User: The target is the bacterial HPr family phosphocarrier protein: MEFRASFVINNKLGLHARPAAKLAKLACAYKAQVFLVRAGQMADAKSVLDILTLACPPGTNLEVVAKGPDAEEAIEAILKLVKEKFGEE

The starting nanobody, numbered sequentially, is: QWQLVESGGGLVQAGGSLRLSCTASGFTFRNAIAGWYRQTAGNEREWVALIDPDGRINYADSVKGRFTISRDNAKNTVYLQMNSLKPEDTAVYYCTALLRVGPDDWAEYWGQGTPVTVSS

Structure prediction before any mutation:
């Protein structure tokens, strides 16, 4: 089962190491496969390396795609983390 | 006290090669995401090549097939072998290490940068 959602990176430093690590850690808690998509480029959301190589500055539009038994829960959790600006205020 | 020491930059003709080195003290590359970014004048710093603790490597499309990153954990050193250099590779190259320092905390370490100039 596949779920998708869109969001915008709005923390001031973008998807640098700390937010990338938080996102990967959160994604790893789910059984679903989770991907970030930027302009057709896919990255494994469970990989800090892959997230960093998307090179997402502030203002970047991203899609999250999740496939698996807990895919909807994974999407909801990720959107919440983005809304909380990865705990960076 | 930590330190990243970069070396190997300089002036080279198009089509030539350089090897950049980056040695860490005060922490180890073994458990870090480590690698290289570069910055051209008037632009943001962009990633070039990164290697993670499991040995996975990502290259920017512009350097793939020409650059090779490697890590020597015994020497605590990361290398960037740059072959078939082009004038557009001209930049200041920065070594970086991204290291987990706590359950939810990561440190970003940056070198001072080493200039590379590729002449036509």
């Amino acid at each position: 089962m596949e779920f998708r959602a869109s969001f915008v990176i709005n923390n001031k430093l973008g998807l640098h190491a700390r937010p990338a690590a938080k996102l990967a850690k959160l994604a790893c808690a789910y059984k679903a496969q989770v991907f970030l998509v930027r302009a057709g480029q896919m990255a494994d959301a469970k990989s800090v390396l892959d997230i960093l190589t998307l090179a997402c500055p502030p203002g970047t539009n991203l899609e999250v795609v999740a496939k698996g038994p807990d895919a909807e829960e994974a999407i909801e959790a990720i959107l919440k983390l983005v809304k909380e600006k990865f705990g960076e205020e | 006290q930590w330190q990243l020491v970069e070396s190997g930059g300089g002036l080279v003709q198009a089509g030539g090669s350089l090897r950049l080195s980056c040695t860490a003290s005060g922490f180890t590359f073994r458990n870090a995401i480590a690698g290289w970014y570069r910055q051209t004048a008037g632009n943001e710093r962009e990633w070039v090549a990164l290697i993670d603790p499991d040995g996975r490597i990502n290259y920017a499309d512009s350097v793939k097939g020409r650059f090779t990153i490697s890590r020597d954990n015994a020497k605590n050193t990361v290398y960037l072998q740059m072959n078939s250099l082009k004038p557009e590779d001209t930049a200041v190259y920065y070594c970086t290490a991204l290291l987990r320092v706590g359950p939810d905390d990561w440190a970003e370490y940056w070198g001072q940068g080493t200039p590379v100039t590729v002449s036509s």

Advisor: All structures and binding effects here are computed, not measured.

User: Will I33L/N58I let the binder engage the target more strongly?

Advisor: Yes, far more strongly, by prediction. In CDR1, L33 keeps isoleucine's contacts with target V48 and L49 and also reaches L52. In CDR2, I58 stays against target L49 but loses asparagine's hydrogen bond to T53. CDR3 also gains contacts with target R18, K22 and K25. Fuller coverage of the hydrophobic helix may explain the gain, though neither substitution is isolated. This variant becomes the template.

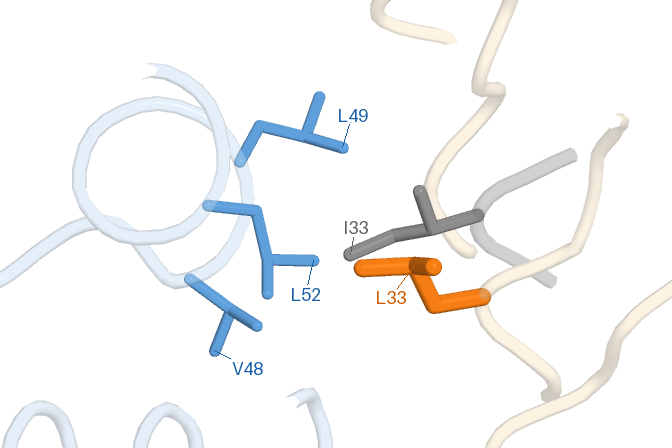
I33L beside target V48, L49 and L52, with the old side chain gray, the new one orange and target residues blue. Only one of the repeated predictions is pictured each time, with dashes for its possible hydrogen bonds; the text follows the consensus of the predictions, so the two can differ.

User: Would you expect I58Y/R100Y/P103L/D104N to destabilise the complex?

Advisor: Yes, most likely severely, and no reliable pose emerges. Tyrosine may be too bulky beside target L49, and N104 lacks the charge behind D104's salt bridge to target K25.

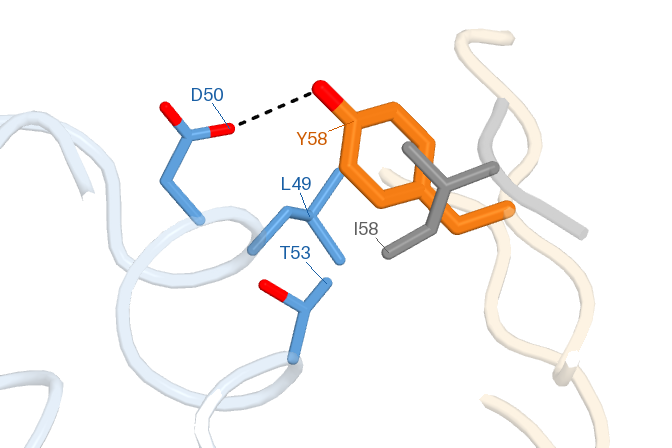
I58Y with target L49, D50 and T53.

User: Does the I58A/L98Y/A107P/E108D variant bind less well than the template?

Advisor: Yes, far less well in the prediction, with its placement uncertain. Template L98 rests against target A17 and R18, while E108 hydrogen-bonds to target H16 and the R18 backbone. A larger ring, a shorter acid or a proline could each disturb this part of CDR3.

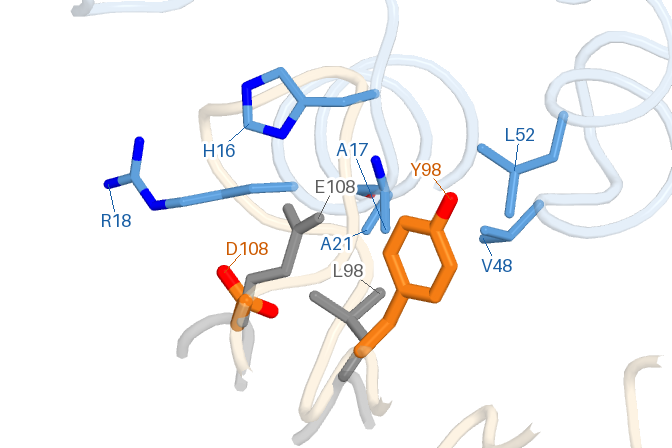
L98Y/E108D overlaid on the template's pose, near target H16, A17 and R18.

User: If we make R30S/I57T/I58N/D104S, do we lose affinity?

Advisor: Yes, predicted affinity falls sharply, leaving no dependable pose. Binder R30 and I57 have no steady target contact, so suspicion falls on losing I58's hydrophobic contact with target L49 or D104's pairing with target K25.

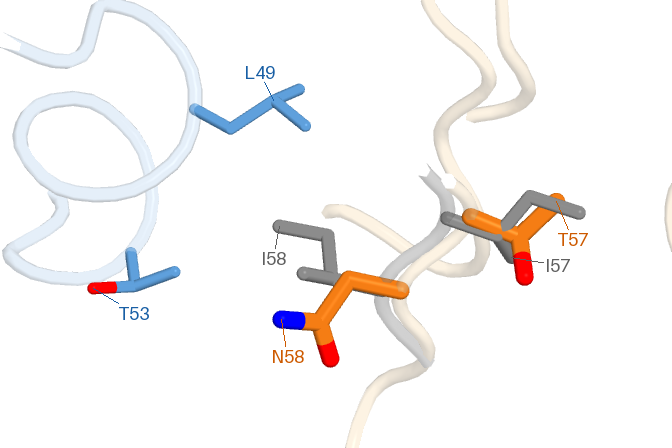
I57T/I58N overlaid on the template's pose, with target L49 and T53.

User: Would ordering L33V/R56F give me a better binder than I have now?

Advisor: No, a much worse one is expected, with no clear binding mode. Valine may fall short of target L52, and phenylalanine cannot reproduce R56's hydrogen bond to target S47.

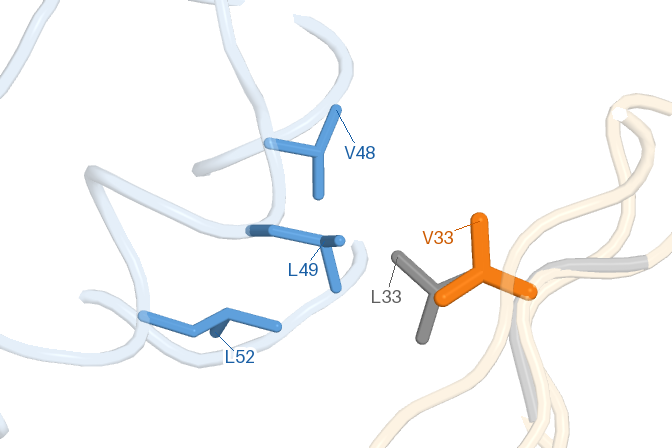
L33V overlaid on the template's pose, with target V48, L49 and L52.

User: How would you describe the impact of L50I/L98I/R100A/D104Y on binding?

Advisor: Strongly negative, most likely, and the pose is unresolved. Isoleucine branches nearer the backbone, which may spoil L50's fit on target L49 and L52, or L98's on target A17 and R18. The salt bridge to target K25 also loses its acid.

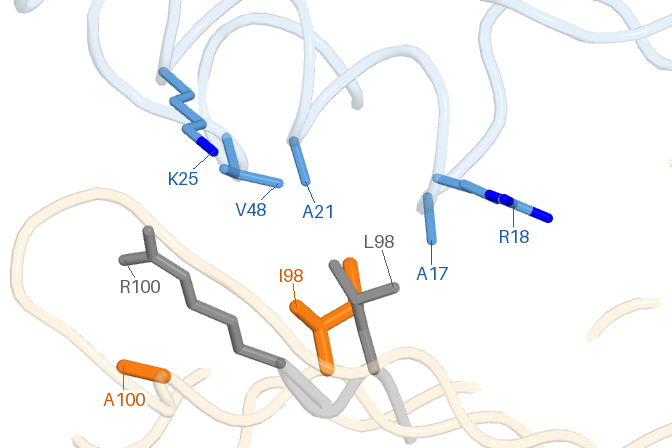
L98I/R100A near target A17, R18 and K25.

User: Will R30S/L98F let the binder engage the target more strongly?

Advisor: No, far less strongly, by prediction. There is no trustworthy pose, but since binder R30 makes no steady contact, the likelier cause is phenylalanine crowding the leucine's site at target A17 and R18.

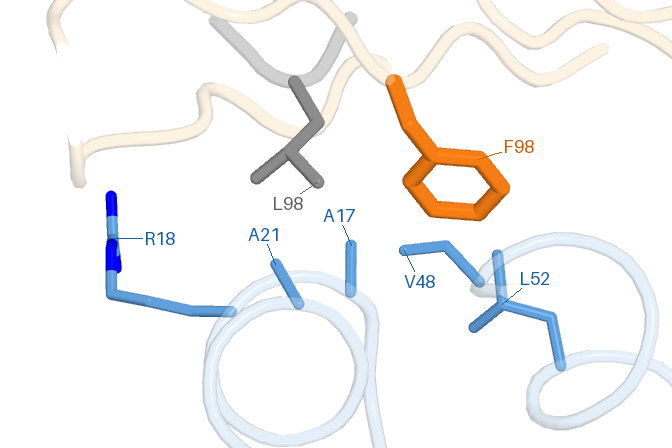
L98F near target A17, R18 and A21.

User: Would you expect L33M/E108Y to destabilise the complex?

Advisor: Yes, it is likely greatly destabilised, with no settled arrangement. Tyrosine may break E108's hydrogen bonds to target H16 and R18, and flexible methionine may fit target V48, L49 and L52 less snugly than leucine.

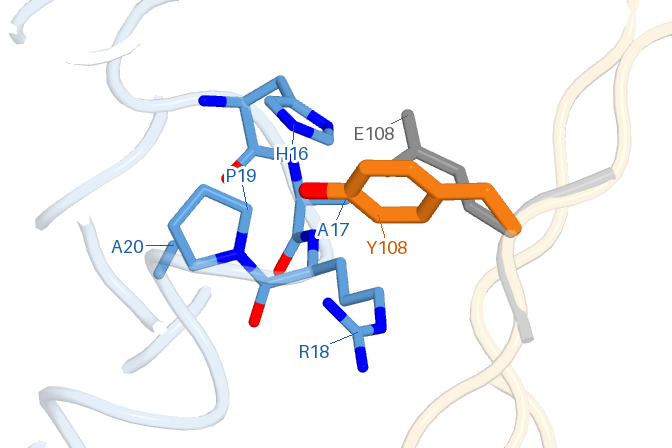
E108Y overlaid on the template's pose, near target H16, A17 and R18.

User: Does I58L/W106L bind less well than the template?

Advisor: Yes, far less well as modelled, and it cannot be placed reliably. Binder W106 spreads across target A21, K22 and K25, a surface leucine probably cannot cover. Reshaping position 58 beside target L49 may contribute.

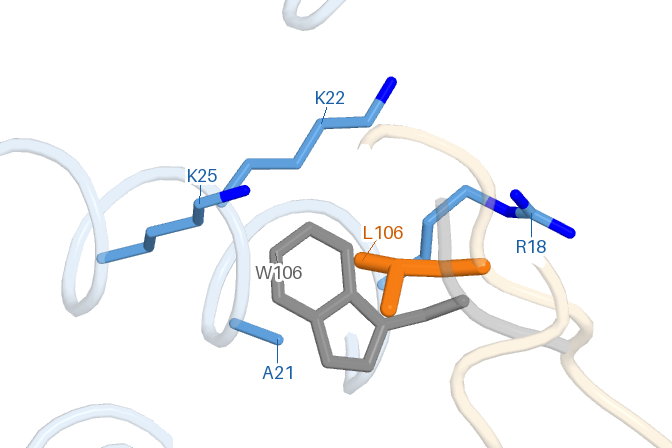
W106L with target R18, A21, K22 and K25.

User: If we make L33I/A34L/L98D/L99E, do we lose affinity?

Advisor: Yes, computed affinity drops steeply, without a credible pose. Aspartate puts a charge where L98 meets target A17, and I33 may again miss target L52. Binder positions 34 and 99 lack steady contacts, so any effect there may be indirect.

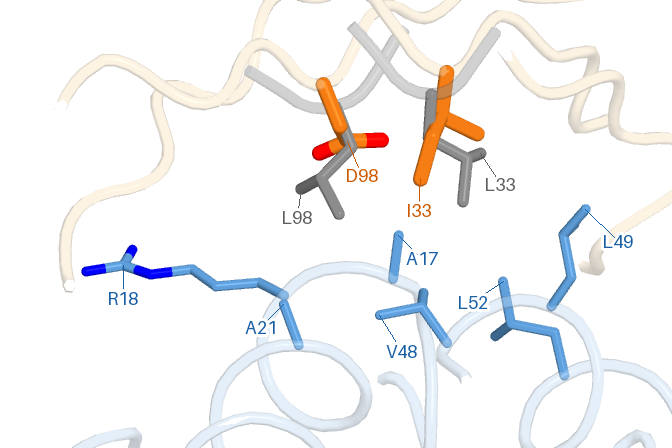
L33I/L98D near target A17, R18, V48 and L52.

User: Would ordering D104A/W106L give me a better binder?

Advisor: No, the prediction is a far worse binder of uncertain orientation. Removing both the acid that pairs with target K25 and the ring lying against it probably loosens CDR3's hold on that helix.

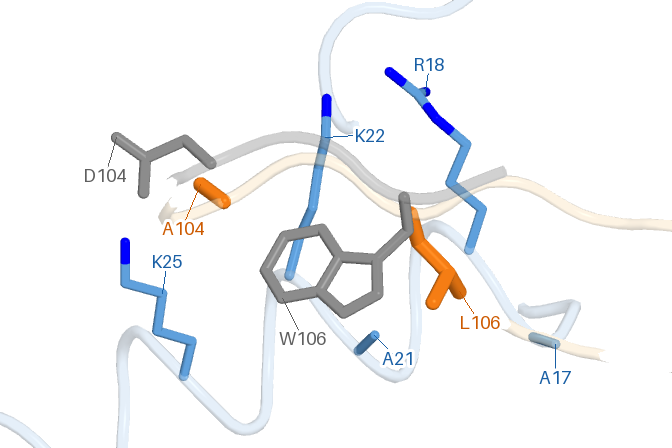
D104A/W106L overlaid on the template's pose, near target A21, K22 and K25.

User: How would you describe the impact of I58A/E108D on binding?

Advisor: Positive, most likely, and this becomes the template. The contacts do not explain why: A58 still touches target L49, D108 only grazes target H16, A17 and R18, and L98 loses target R18. Both substitutions also appear in I58A/L98Y/A107P/E108D, which points to L98Y, A107P or both for that loss.

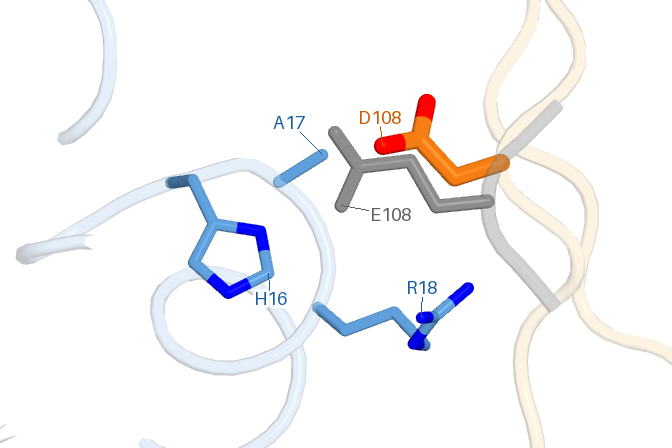
E108D with target H16, A17 and R18.

User: Will L50M/L98W let the binder engage the target more strongly?

Advisor: No, much weaker engagement is predicted, with no firm pose. Tryptophan may overfill the space by target A17, while methionine may lose L50's fit against target L49 and L52.

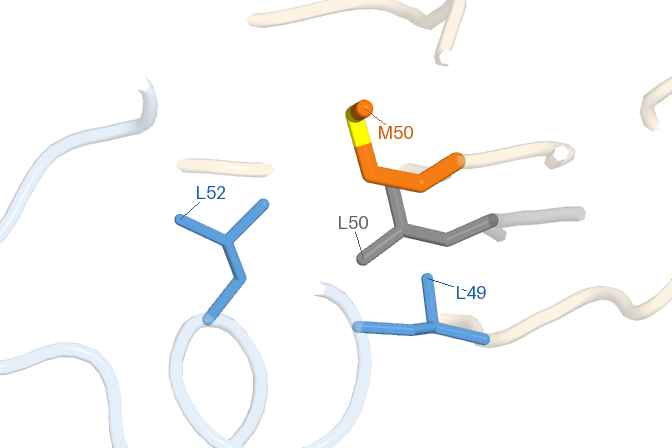
L50M with target L49 and L52.

User: Would you expect L33Y/L98R/D104V/D108F to destabilise the complex?

Advisor: Yes, probably severely, and its geometry is unresolved. Two interface leucines become larger, more polar residues, which likely suit target A17, V48 and L52 poorly. Valine also cannot form the salt bridge to target K25.

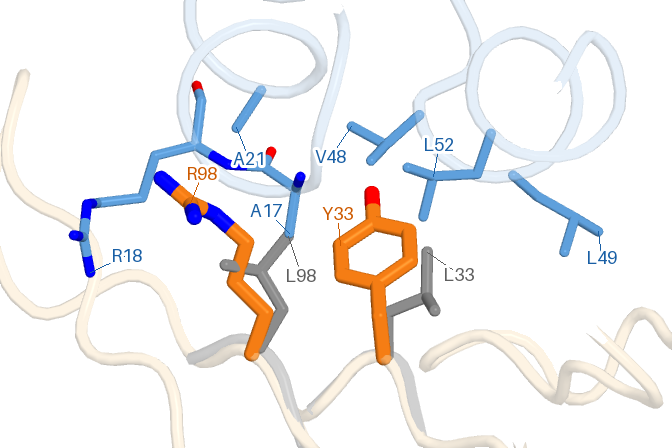
L33Y/L98R overlaid on the template's pose, near target A17, V48 and L52.

User: Does L99G/R100Q/D104W/D108E bind less well than the template?

Advisor: No, it is predicted to bind better and becomes the template. W104 trades the salt bridge for packing against target K25 and L26, and Q100 removes a positive charge near that lysine. E108 regains its hydrogen bonds to target H16 and the R18 backbone, L98 touches target R18 again, and position 99 still makes no steady contact. Added packing, reduced repulsion and restored hydrogen bonds may all contribute.

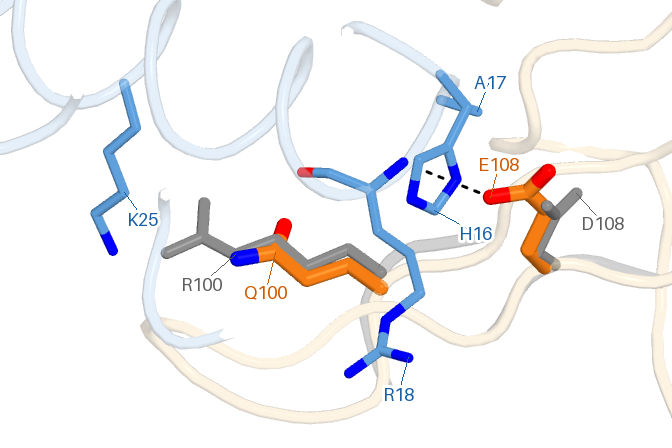
R100Q/D108E with target H16, A17, R18 and K25.

User: If we make L50F/R56L, do we lose affinity?

Advisor: Yes, expected affinity falls heavily, and no convincing pose remains. Leucine cannot supply R56's hydrogen bond to target S47 or its salt bridge to target D50, and phenylalanine may crowd target L49 and L52.

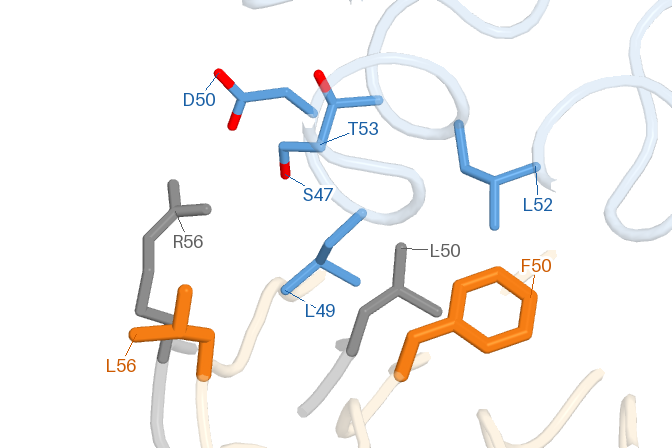
L50F/R56L near target S47, L49, D50 and L52.

User: Would ordering P103D/W104Q give me a better binder?

Advisor: No, an equivalent one by prediction, so the template stays. Q104 gives up tryptophan's packing and only brushes target K22 and K25. D103 keeps the backbone hydrogen bond to target K25 and adds a salt bridge, which may compensate.

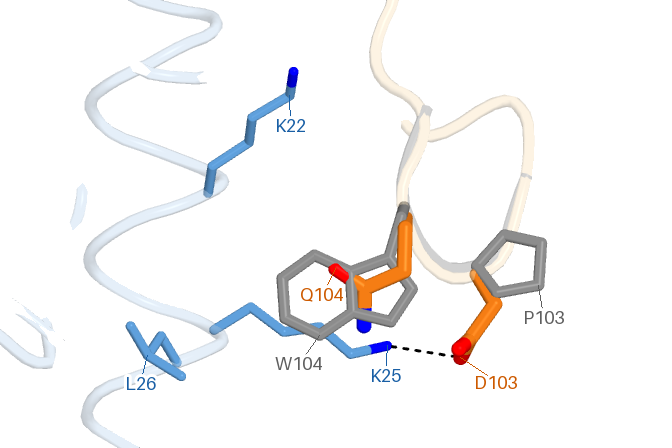
P103D/W104Q with target K22, K25 and L26.

User: How would you describe the impact of L98D/E108D on binding?

Advisor: Strongly negative, most likely, with no reliable placement. The shorter D108 may lose the hydrogen bonds to target H16 and R18, but it is tolerated in I58A/E108D. The stronger suspect is a charge replacing L98 against target A17.

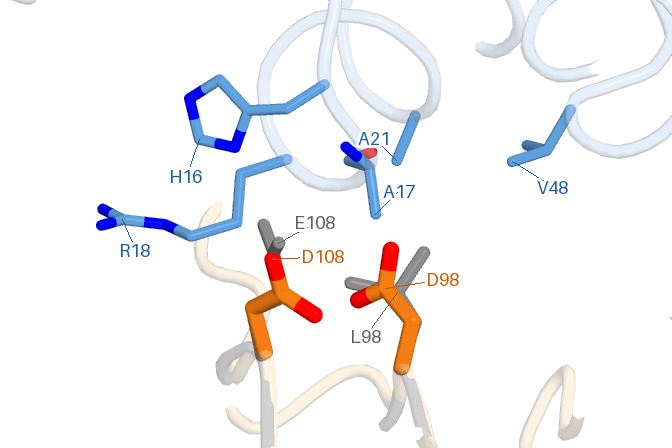
L98D/E108D overlaid on the template's pose, near target H16, A17 and R18.

User: Will L33I/L98Y/W104D/E108D let the binder engage the target more strongly?

Advisor: No, far less strongly, as modelled. I33 loses target L52, while Y98 leaves target R18 and reaches L52. D104 swaps packing for a salt bridge to target K25, and D108 loses glutamate's hydrogen bonds. P103's bond to target K25 and W106's contact with target K22 also disappear, suggesting that CDR3 sits less well.

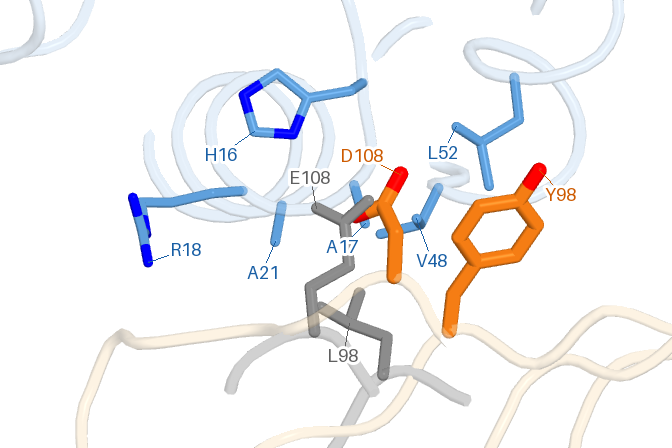
L98Y/E108D near target H16, A17, R18 and L52.

User: Which design ranks best overall?

Advisor: The one carrying I33L/N58A/L99G/R100Q/D104W, predicted to bind far better than the start, with a confidently modelled interface: QWQLVESGGGLVQAGGSLRLSCTASGFTFRNALAGWYRQTAGNEREWVALIDPDGRIAYADSVKGRFTISRDNAKNTVYLQMNSLKPEDTAVYYCTALGQVGPWDWAEYWGQGTPVTVSS

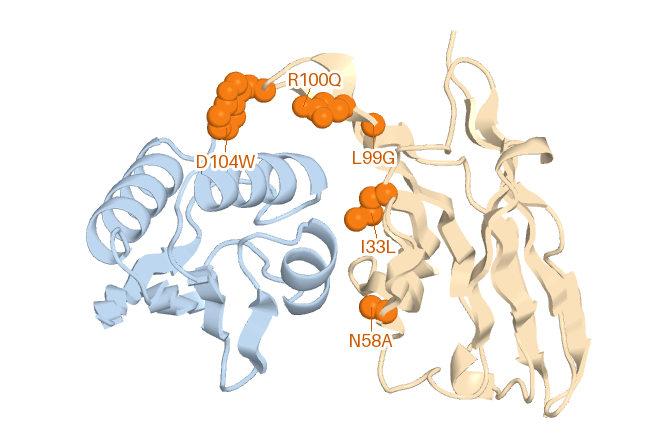
The final complex, with the target pale blue, the binder pale orange and side chains differing from the start as orange spheres.

User: What does this target want from a binder?

Advisor: The predictions favor leucines at binder positions 33 and 50 against the hydrophobic patch of target V48, L49 and L52. Alongside them, alanine suffices at 58, binder W47 meets target T53, and binder R56 pairs with target S47 and D50.

In CDR3, they favor L98 against target A17 and R18, and the broad ring of W106 across target A21, K22 and K25. Binder E108 reaches target H16 and the R18 backbone, although aspartate can be tolerated. Target K25 accepts either packing from binder W104 or a nearby acid.

Variants with aromatic or charged residues at 98, or with L33, L50, R56 or W106 replaced, are all predicted to bind far worse. Those substitutions are best avoided, though each appears only in combination with others.